# Changes to a nanobody against the polymerase V autoproteolytic subunit

## The site and the starting design

The target is the translesion error-prone DNA polymerase V autoproteolytic subunit from Neisseriales, possibly a single domain of it. The site mixes three kinds of surface. Target residues Trp130 to Gly134 offer strand backbone that needs hydrogen-bonding partners. Nonpolar side chains such as Leu101, Leu108 and Ile133 favor contact away from water. Charges of both signs lie close by: Arg78, Arg80 and Arg131 are basic, while Glu81 and the loop from Asp126 to Glu129 are largely acidic. A binder must bury nonpolar surface here without stranding a charge or a polar group.

Target sequence: MTLSLLPVALAPTAATTALMLARVQAGFPSPAASYAAGALDFNQYLVAHPPATFALYAAGDSMSDAGIDDGDLLVVDRAREAVSGDIVIVQLATEFTVKRLRKTPTGLELHPENARVPYPVLRPGDDEEWRLIGVVTFIVKHACPRSR

The binder is a nanobody, a single antibody domain that makes contact mainly through three loops, CDR1 to CDR3. Residues of both proteins are numbered sequentially along the chains shown.

Starting binder sequence: QVQLQESGGGLVQPGGSLRLSCAASGLTSRIDLVGWFRQAPGKEREFVAMIDSLFGYIDYADSVKGRFTISRDNGKNTVYLQMDSLKPEDTAVYYCAARLRWSYITRDEDKYNSWGQGTQVTVSS

Co-folded model of the target and the binder:
């Protein structure tokens, strides 16, 4: 049974908001605030190729050191060729997983990133059922609980 | 290993239609993308259309958008290219190609692993 991933519907309408031109310091307040605002189209920012983009929720903690936590929304671009160091979605047999890709002379390696839990490095062979699905381009987290 | 066989080429008048078929055999479960490319005499081979086997994504070259339709028959391991409103500039050898294992969407012919022998399409008055 092929996993049913929802296709990303084309977004015919821009999702535009103000973009402040000054950066905000995370530790110290910025001494300069800019009133100048550009425009940010969220569809354009997040989705380089809408028909080839989809999203899925992350599960588990194997990539927590890469900033991916359980329940985060991952934006995946299938029009982007993966390179070593990319976070990728891979189908292994019937299951999807998210890992760091490393291309080596002997083949592909799929690395977890969690120093606290010794998840295995996966090395799918030519005889195994696997495919590279796409590159994770954004990790979207809720900064505030949705219930408020 | 995957083998691809095109069929359905021929001679048509401008404004006519043809339907090309690309039948796949061998390790067909490994096919991720099927694409159509064409090469006119004296020109470089160019992308025409592709279909993704996993998510059903379809992409067309701008020059054929609205006139050509790619589709597939899941039960027959066959991909079709319906070519309508044909023009003399569509005259070319049409190739079917497949990409295995790497499901990334691409128009780049160098990323396609298996190729058919090609079928001639000639559009002349």
């Amino acid at each position: 049974m092929t996993l049913s991933l929802l296709p990303v519907a084309l977004a015919p309408t821009a999702a535009t908001t103000a973009l402040m031109l000054a950066r905000v310091q995370a530790g110290f307040p910025s001494p300069a605030a800019s009133y100048a605002a550009g425009a940010l189209d969220f569809n354009q920012y997040l989705v380089a190729h809408p028909p080839a983009t989809f999203a899925l929720y992350a599960a588990g903690d194997s990539m927590s050191d890469a900033g991916i936590d359980d329940g985060d929304l991952l934006v995946v671009d299938r029009a982007r060729e993966a390179v070593s160091g990319d976070i990728v979605i891979v189908q292994l047999a019937t299951e999807f997983t998210v890992k760091r890709l490393r291309k080596t002379p002997t083949g592909l390696e799929l690395h977890p990133e969690n120093a606290r839990v010794p998840y295995p490095v996966l090395r799918p062979g030519d005889d195994e059922e696997w495919r590279l699905i796409g590159v994770v381009t954004f990790i979207v987290k809720h900064a505030c609980p949705r219930s408020r | 290993q995957v083998q691809l066989q095109e069929s359905g080429g021929g001679l048509v008048q401008p404004g006519g239609s043809l339907r090309l078929s690309c039948a796949a055999s061998g390790l067909t479960s490994r096919i991720d993308l099927v694409g159509w490319f064409r090469q006119a005499p004296g020109k470089e081979r160019e992308f025409v259309a592709m279909i993704d086997s996993l998510f059903g994504y379809i992409d067309y070259a701008d020059s054929v958008k609205g006139r050509f339709t790619i589709s597939r028959d899941n039960g027959k391991n066959t991909v079709y290219l319906q070519m309508d409103s044909l023009k003399p500039e569509d005259t070319a050898v049409y190739y079917c190609a497949a990409r295995l294992r790497w499901s990334y969407i691409t128009r780049d012919e160098d990323k396609y692993n298996s190729w058919g022998q090609g079928t001639q399409v000639t559009v002349s008055s």

In the starting model, binder Asp32 (CDR1) and Asp52 (CDR2) paired with target Arg131 and Arg78, while binder Phe55 and Tyr57 (CDR2) covered nonpolar surface. CDR3 supplied the rest, with Arg101, Trp102, Ser103, Tyr104 and Ile105 running along the target strand. Nothing was measured in the laboratory: the structures and the effects described below are all computed predictions.

## Round 1: S103T

S103T, in CDR3, was predicted to bind worse than the starting design, which stayed the current lead. Ser103 had paired with the target backbone at Leu132, and its side chain had hydrogen-bonded to the backbone of Leu132 and Ile133. No reliable placement emerged for Thr103. Threonine keeps the hydroxyl, so its extra bulk may have been the difficulty.

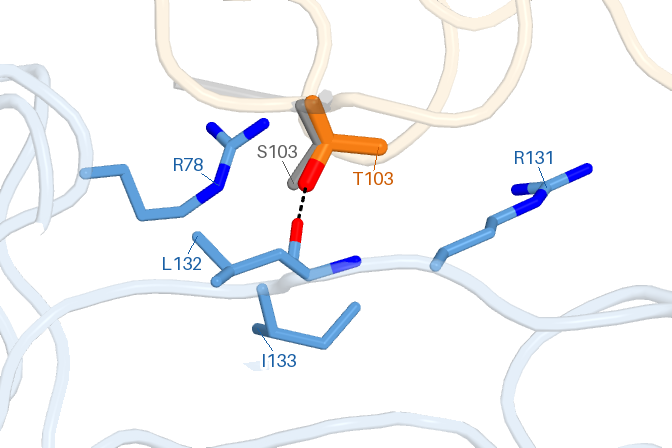
S103T in close-up, with the old side chain gray, the new one orange, and target residues Arg78, Arg131, Leu132 and Ile133 blue. Here and below, any dashes link polar atoms that lie close in one sampled model; the text goes by what most predictions agree on, which may be fewer bonds.

## Round 2: Y57R

Y57R, in CDR2, was expected to hurt binding badly, and the lead was unchanged. Tyr57 had rested its aromatic ring against target Pro51. The model gave no trustworthy position for Arg57, but a charged side chain is probably a poor replacement for a ring beside proline.

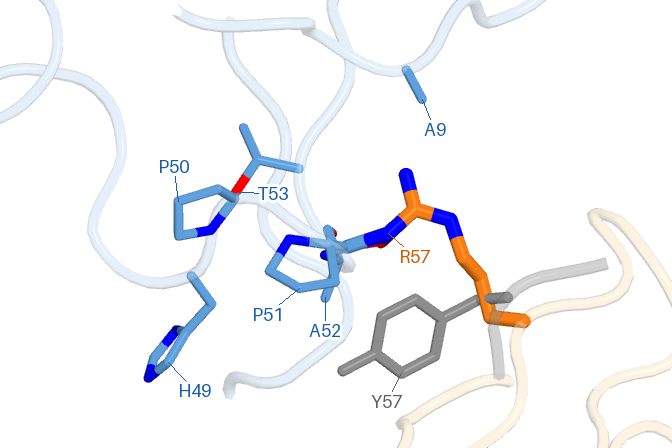
Y57R in close-up, with target residues Ala9, His49, Pro50, Pro51, Ala52 and Thr53.

## Round 3: S103K

S103K ranked far worse than the current lead and was not kept. It put a long, positively charged side chain where the small Ser103 had bonded to the backbone of target Leu132 and Ile133. The new contacts could not be read with confidence. Both the added size and a positive charge near target Arg78 and Arg131 may have counted against it.

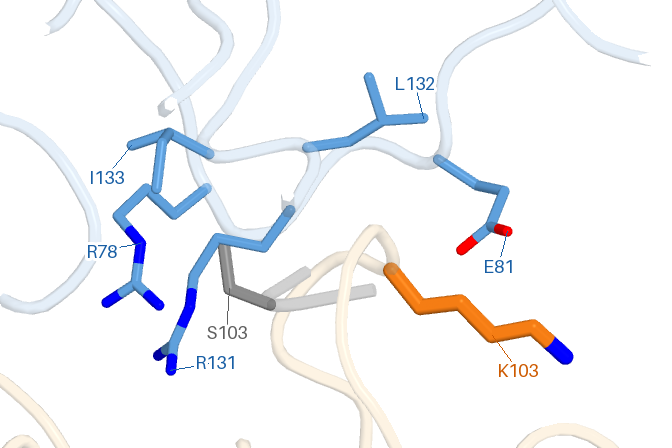
S103K laid onto the earlier design's pose, with target residues Arg78, Glu81, Arg131, Leu132 and Ile133.

## Round 4: Y57Q

For Y57Q, predicted affinity was lower, a plain loss though not a large one, and Tyr57 stayed. Glutamine is polar but uncharged, and it lacks the ring that had covered target Pro51. Its own placement was uncertain. The likely reason is the lost aromatic surface.

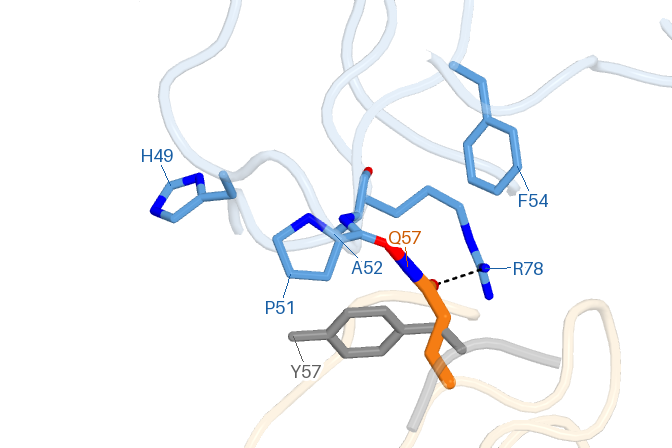
Y57Q in close-up, with target residues His49, Pro51, Ala52, Phe54 and Arg78.

## Round 5: S103L

S103L was predicted to impair binding severely, so the starting design remained the lead. Leucine is nonpolar and cannot make the side-chain hydrogen bonds that Ser103 had made to the backbone of target Leu132 and Ile133. It is also much larger than serine, which may matter more. The modelled contacts were too uncertain to decide.

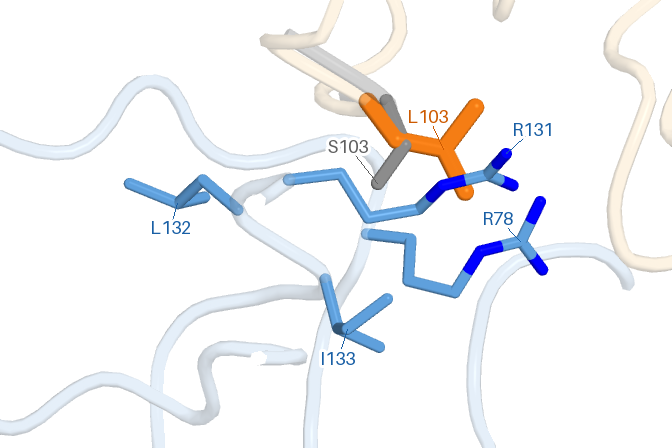
S103L in close-up, with target residues Arg78, Arg131, Leu132 and Ile133.

## Round 6: S103A

S103A was predicted to improve binding by a large margin and became the current lead. The change gave up the serine side chain's hydrogen bonds, yet Ala103 kept the backbone pairing with target Leu132 and rested its methyl group against Leu132 and Ile133. Elsewhere, binder Ile31 and Ser53 gained hydrogen bonds to target Arg131, and binder Leu54 met Arg78. A small nonpolar side chain seems to suit this spot, sparing a hydroxyl from burial.

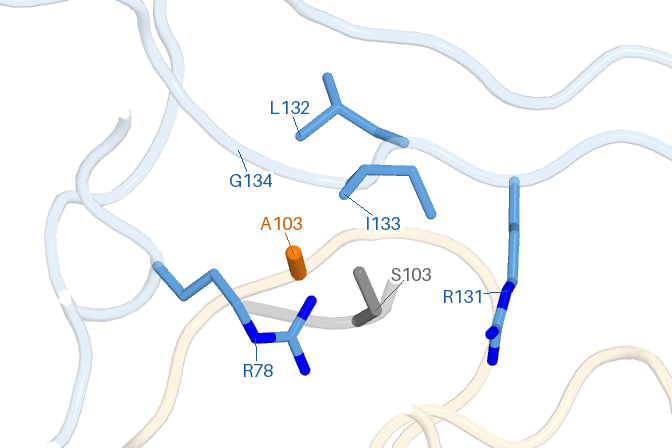
S103A in close-up, with target residues Arg78, Arg131, Leu132, Ile133 and Gly134.

## Round 7: L54F, L100V and I105L

Three changes were made together: L54F in CDR2, and L100V and I105L in CDR3. The combination ranked better than the lead and was carried forward. Binder Leu54 had touched only target Arg78, whereas binder Phe54 also reached target Phe54, Phe96 and Ile133. Residue 105 kept its contacts with Ala52, Arg78 and Ala79, and residue 100 had no steady contact before or after. The broader aromatic contact at 54 is a plausible source of the gain, but the changes were not separated.

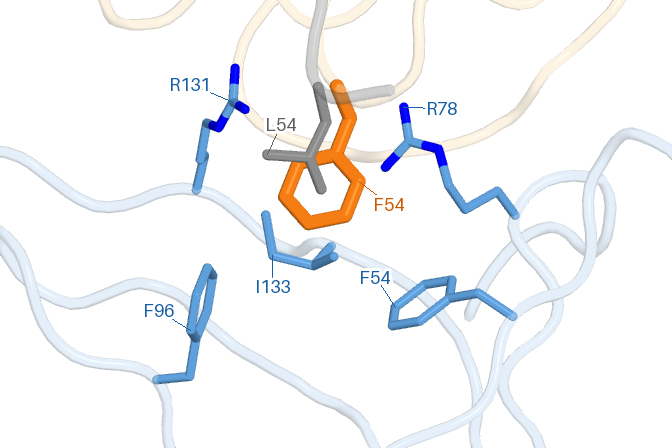
L54F in close-up, with target residues Phe54, Arg78, Phe96, Arg131 and Ile133.

## Round 8: I58T

I58T, at the end of CDR2, was predicted to leave binding about the same, and the lead kept Ile58. Neither side chain had a steady contact with the target. That fits the flat result, since exchanging a nonpolar residue for a polar one altered nothing at the interface.

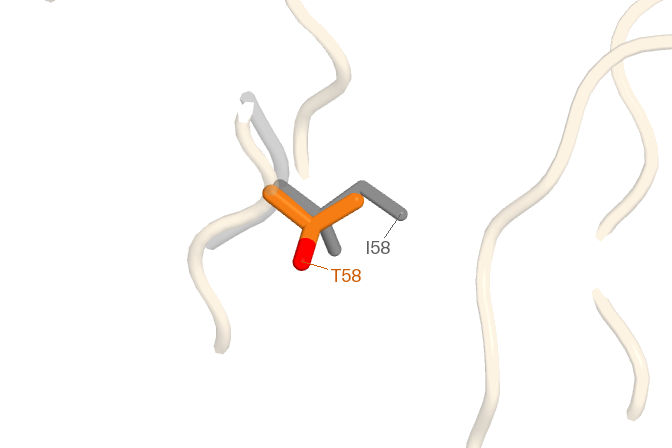
I58T in close-up, with no target residue near enough to be drawn.

## Round 9: S29L

S29L, in CDR1, was expected to hurt binding greatly and was dropped. Ser29 had hydrogen-bonded to target Glu129. Leu29 could only lie against that residue, and the neighboring binder Arg30 lost its salt bridge with Glu129. A nonpolar side chain is probably a poor partner for a carboxylate.

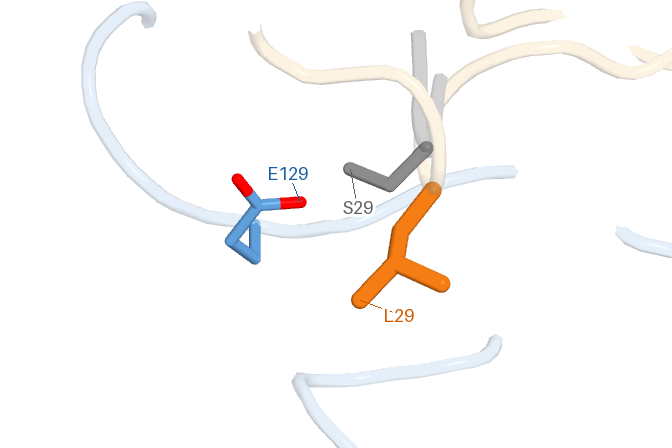
S29L in close-up, with target residue Glu129.

## Round 10: F55I

F55I, in CDR2, was predicted to bind better, and the new version became the current lead. Phe55 had been in contact with target Pro7 and Phe54. Ile55 kept Phe54, gave up Pro7, and added Ala52 and Arg78, while binder Asp32 regained a salt bridge with Arg131. The smaller, branched side chain may simply fit better beside binder Phe54.

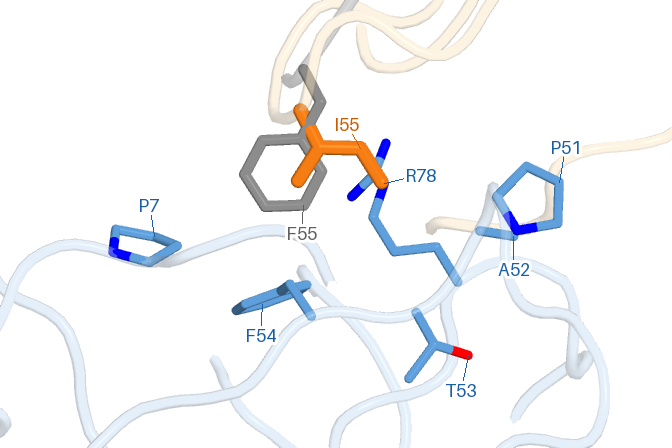
F55I in close-up, with target residues Pro7, Pro51, Ala52, Thr53, Phe54 and Arg78.

## Round 11: L27N

With L27N, in CDR1, predicted affinity was essentially unchanged, so Leu27 was retained. Both the leucine and the asparagine had only marginal contact with target Glu129, which probably explains why polarity mattered little. The salt bridge from binder Asp32 to Arg131 disappeared from the model, without a visible penalty.

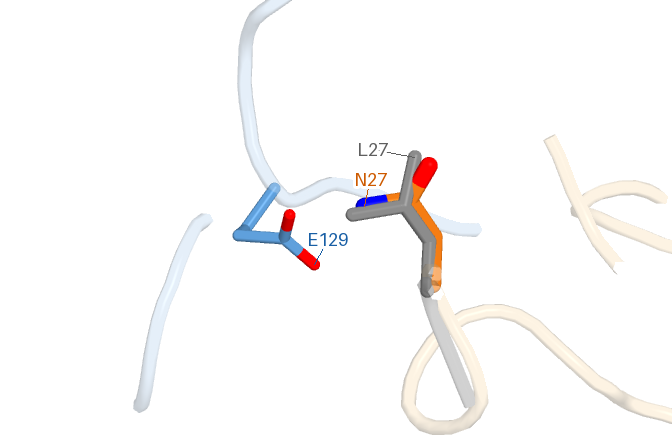
L27N in close-up, with target residue Glu129.

## Round 12: R99L, A103G and Y104R

R99L, A103G and Y104R, all in CDR3, were tried together. The set ranked far worse, and the lead stood. Arg99 had only grazed target Glu81, and Leu99 had no steady contact. Gly103 kept the backbone pairing with Leu132 but lost the methyl contacts with Leu132 and Ile133. Arg104 formed a salt bridge with Glu81 while losing Tyr104's contacts with Ala79 and Arg80. Lost nonpolar contact may have outweighed the new charge pair, though the share of each change is unknown.

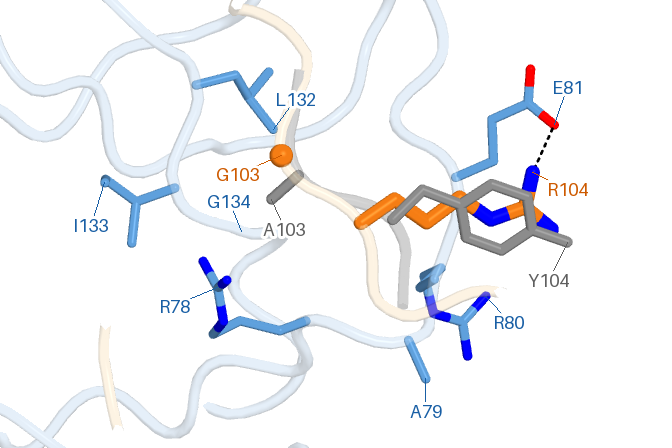
Y104R and A103G in close-up, with target residues Arg78, Ala79, Arg80, Glu81, Leu132, Ile133 and Gly134.

## Round 13: I31W

I31W, in CDR1, was predicted to impair binding severely and was not adopted. The backbone of Ile31 had hydrogen-bonded to target Arg131, but Trp31 had no steady contact. Binder Arg30 and Ser53 also lost hydrogen bonds, to the backbone of Asp126 and to Arg131 respectively. The much larger side chain probably disturbed this part of the loop.

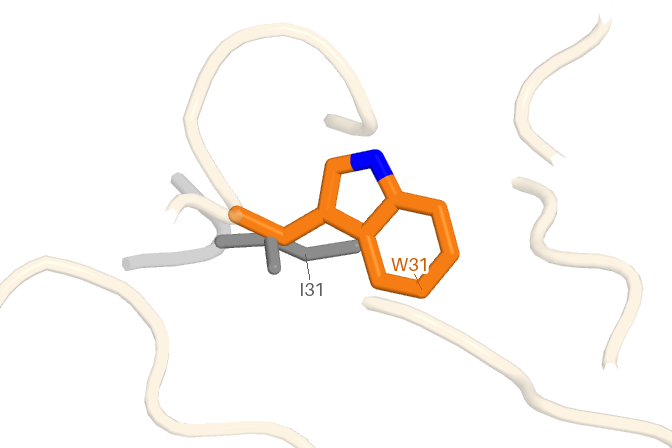
I31W in close-up, with no target residue near enough to be drawn.

## Round 14: S29G, R101N and A103F

This round joined S29G in CDR1 to R101N and A103F in CDR3. Together they were expected to hurt binding greatly, and the lead was unchanged. Gly29 still reached Glu129, now through its backbone. Asn101 kept a side-chain bond to the backbone of Trp130 but lost those to Asp126 and Glu128. Phe103 touched more target residues than Ala103 had, yet its backbone pairing with Leu132 was gone. That loss may have contributed, but the round cannot say which change did most harm.

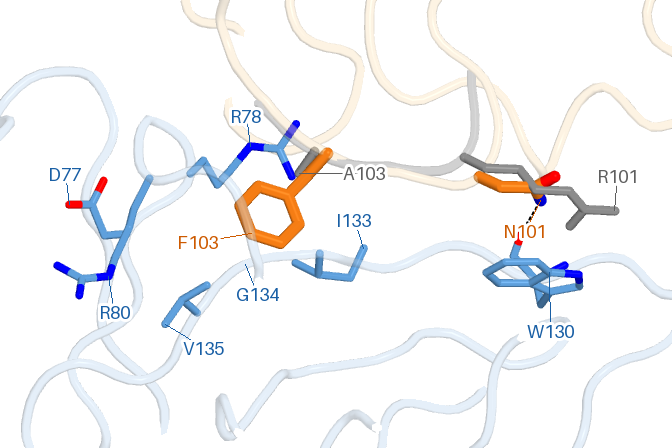
A103F and R101N in close-up, with target residues Asp77, Arg78, Arg80, Trp130, Ile133, Gly134 and Val135.

## Round 15: I55L, R101L and A103M

I55L in CDR2 was combined with R101L and A103M in CDR3. The trio was predicted to bind far worse, leaving the lead in place. Leucine at 101 cannot replace the arginine side chain's hydrogen bonds to the backbone of target Asp126, Glu128 and Trp130, a likely part of the cost. None of the three new side chains was placed reliably, so their effects cannot be divided.

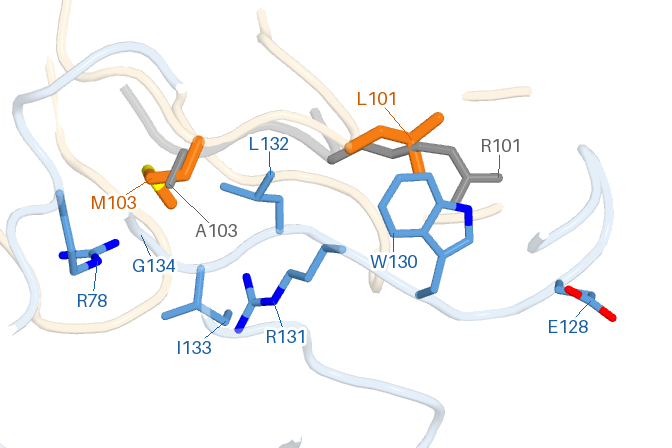
A103M and R101L in close-up, with target residues Arg78, Glu128, Trp130, Arg131, Leu132, Ile133 and Gly134.

## Round 16: D52K

D52K, in CDR2, ranked far worse than the lead, which kept Asp52. The aspartate had formed a salt bridge with target Arg78. Lysine reverses the charge, so repulsion from that arginine is the probable reason, although the modelled position of Lys52 was unreliable.

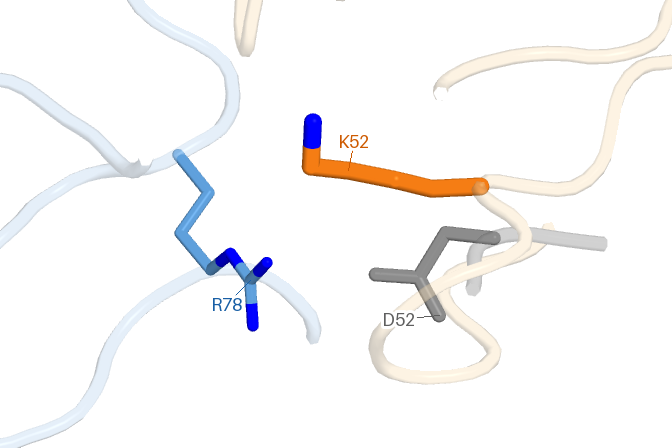
D52K in close-up, with target residue Arg78.

## The final design

The best design overall was the one reached with F55I. It carries S103A, L54F, L100V, I105L and F55I, and its predicted affinity is far higher than that of the starting binder.

Final binder sequence: QVQLQESGGGLVQPGGSLRLSCAASGLTSRIDLVGWFRQAPGKEREFVAMIDSFIGYIDYADSVKGRFTISRDNGKNTVYLQMDSLKPEDTAVYYCAARVRWAYLTRDEDKYNSWGQGTQVTVSS

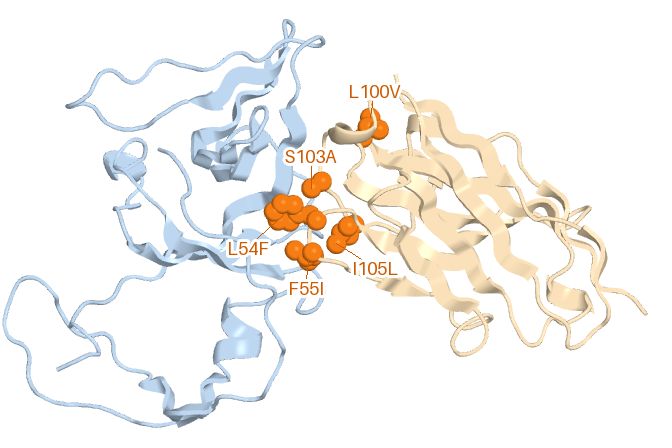
The whole final complex, with the target pale blue, the binder pale orange, and the side chains that differ from the start shown as orange spheres.

## What this target wants from a binder

The predictions favor a CDR3 that pairs with the target strand at Leu132 through a small, nonpolar residue at 103. Alanine did best there; threonine, lysine and leucine all ranked worse when tried alone, and glycine, phenylalanine and methionine appeared only in losing combinations. Arg101 and Tyr104 look worth keeping for their contacts with backbone and with the Ala79 to Glu81 stretch, but neither was tested by itself.

In CDR2, the predictions favor an aromatic residue at 57 beside Pro51, a negative charge at 52 facing Arg78, and isoleucine over phenylalanine at 55. Phenylalanine at 54 is promising, though it arrived with two other changes. In CDR1, a polar residue at 29 suits Glu129, and tryptophan at 31 is best avoided. Positions 27 and 58 tolerated the one change tried at each. Above all, the predictions warn against bulk at 103, positive charge facing Arg78, and greasy side chains in place of polar ones that meet the acidic loop.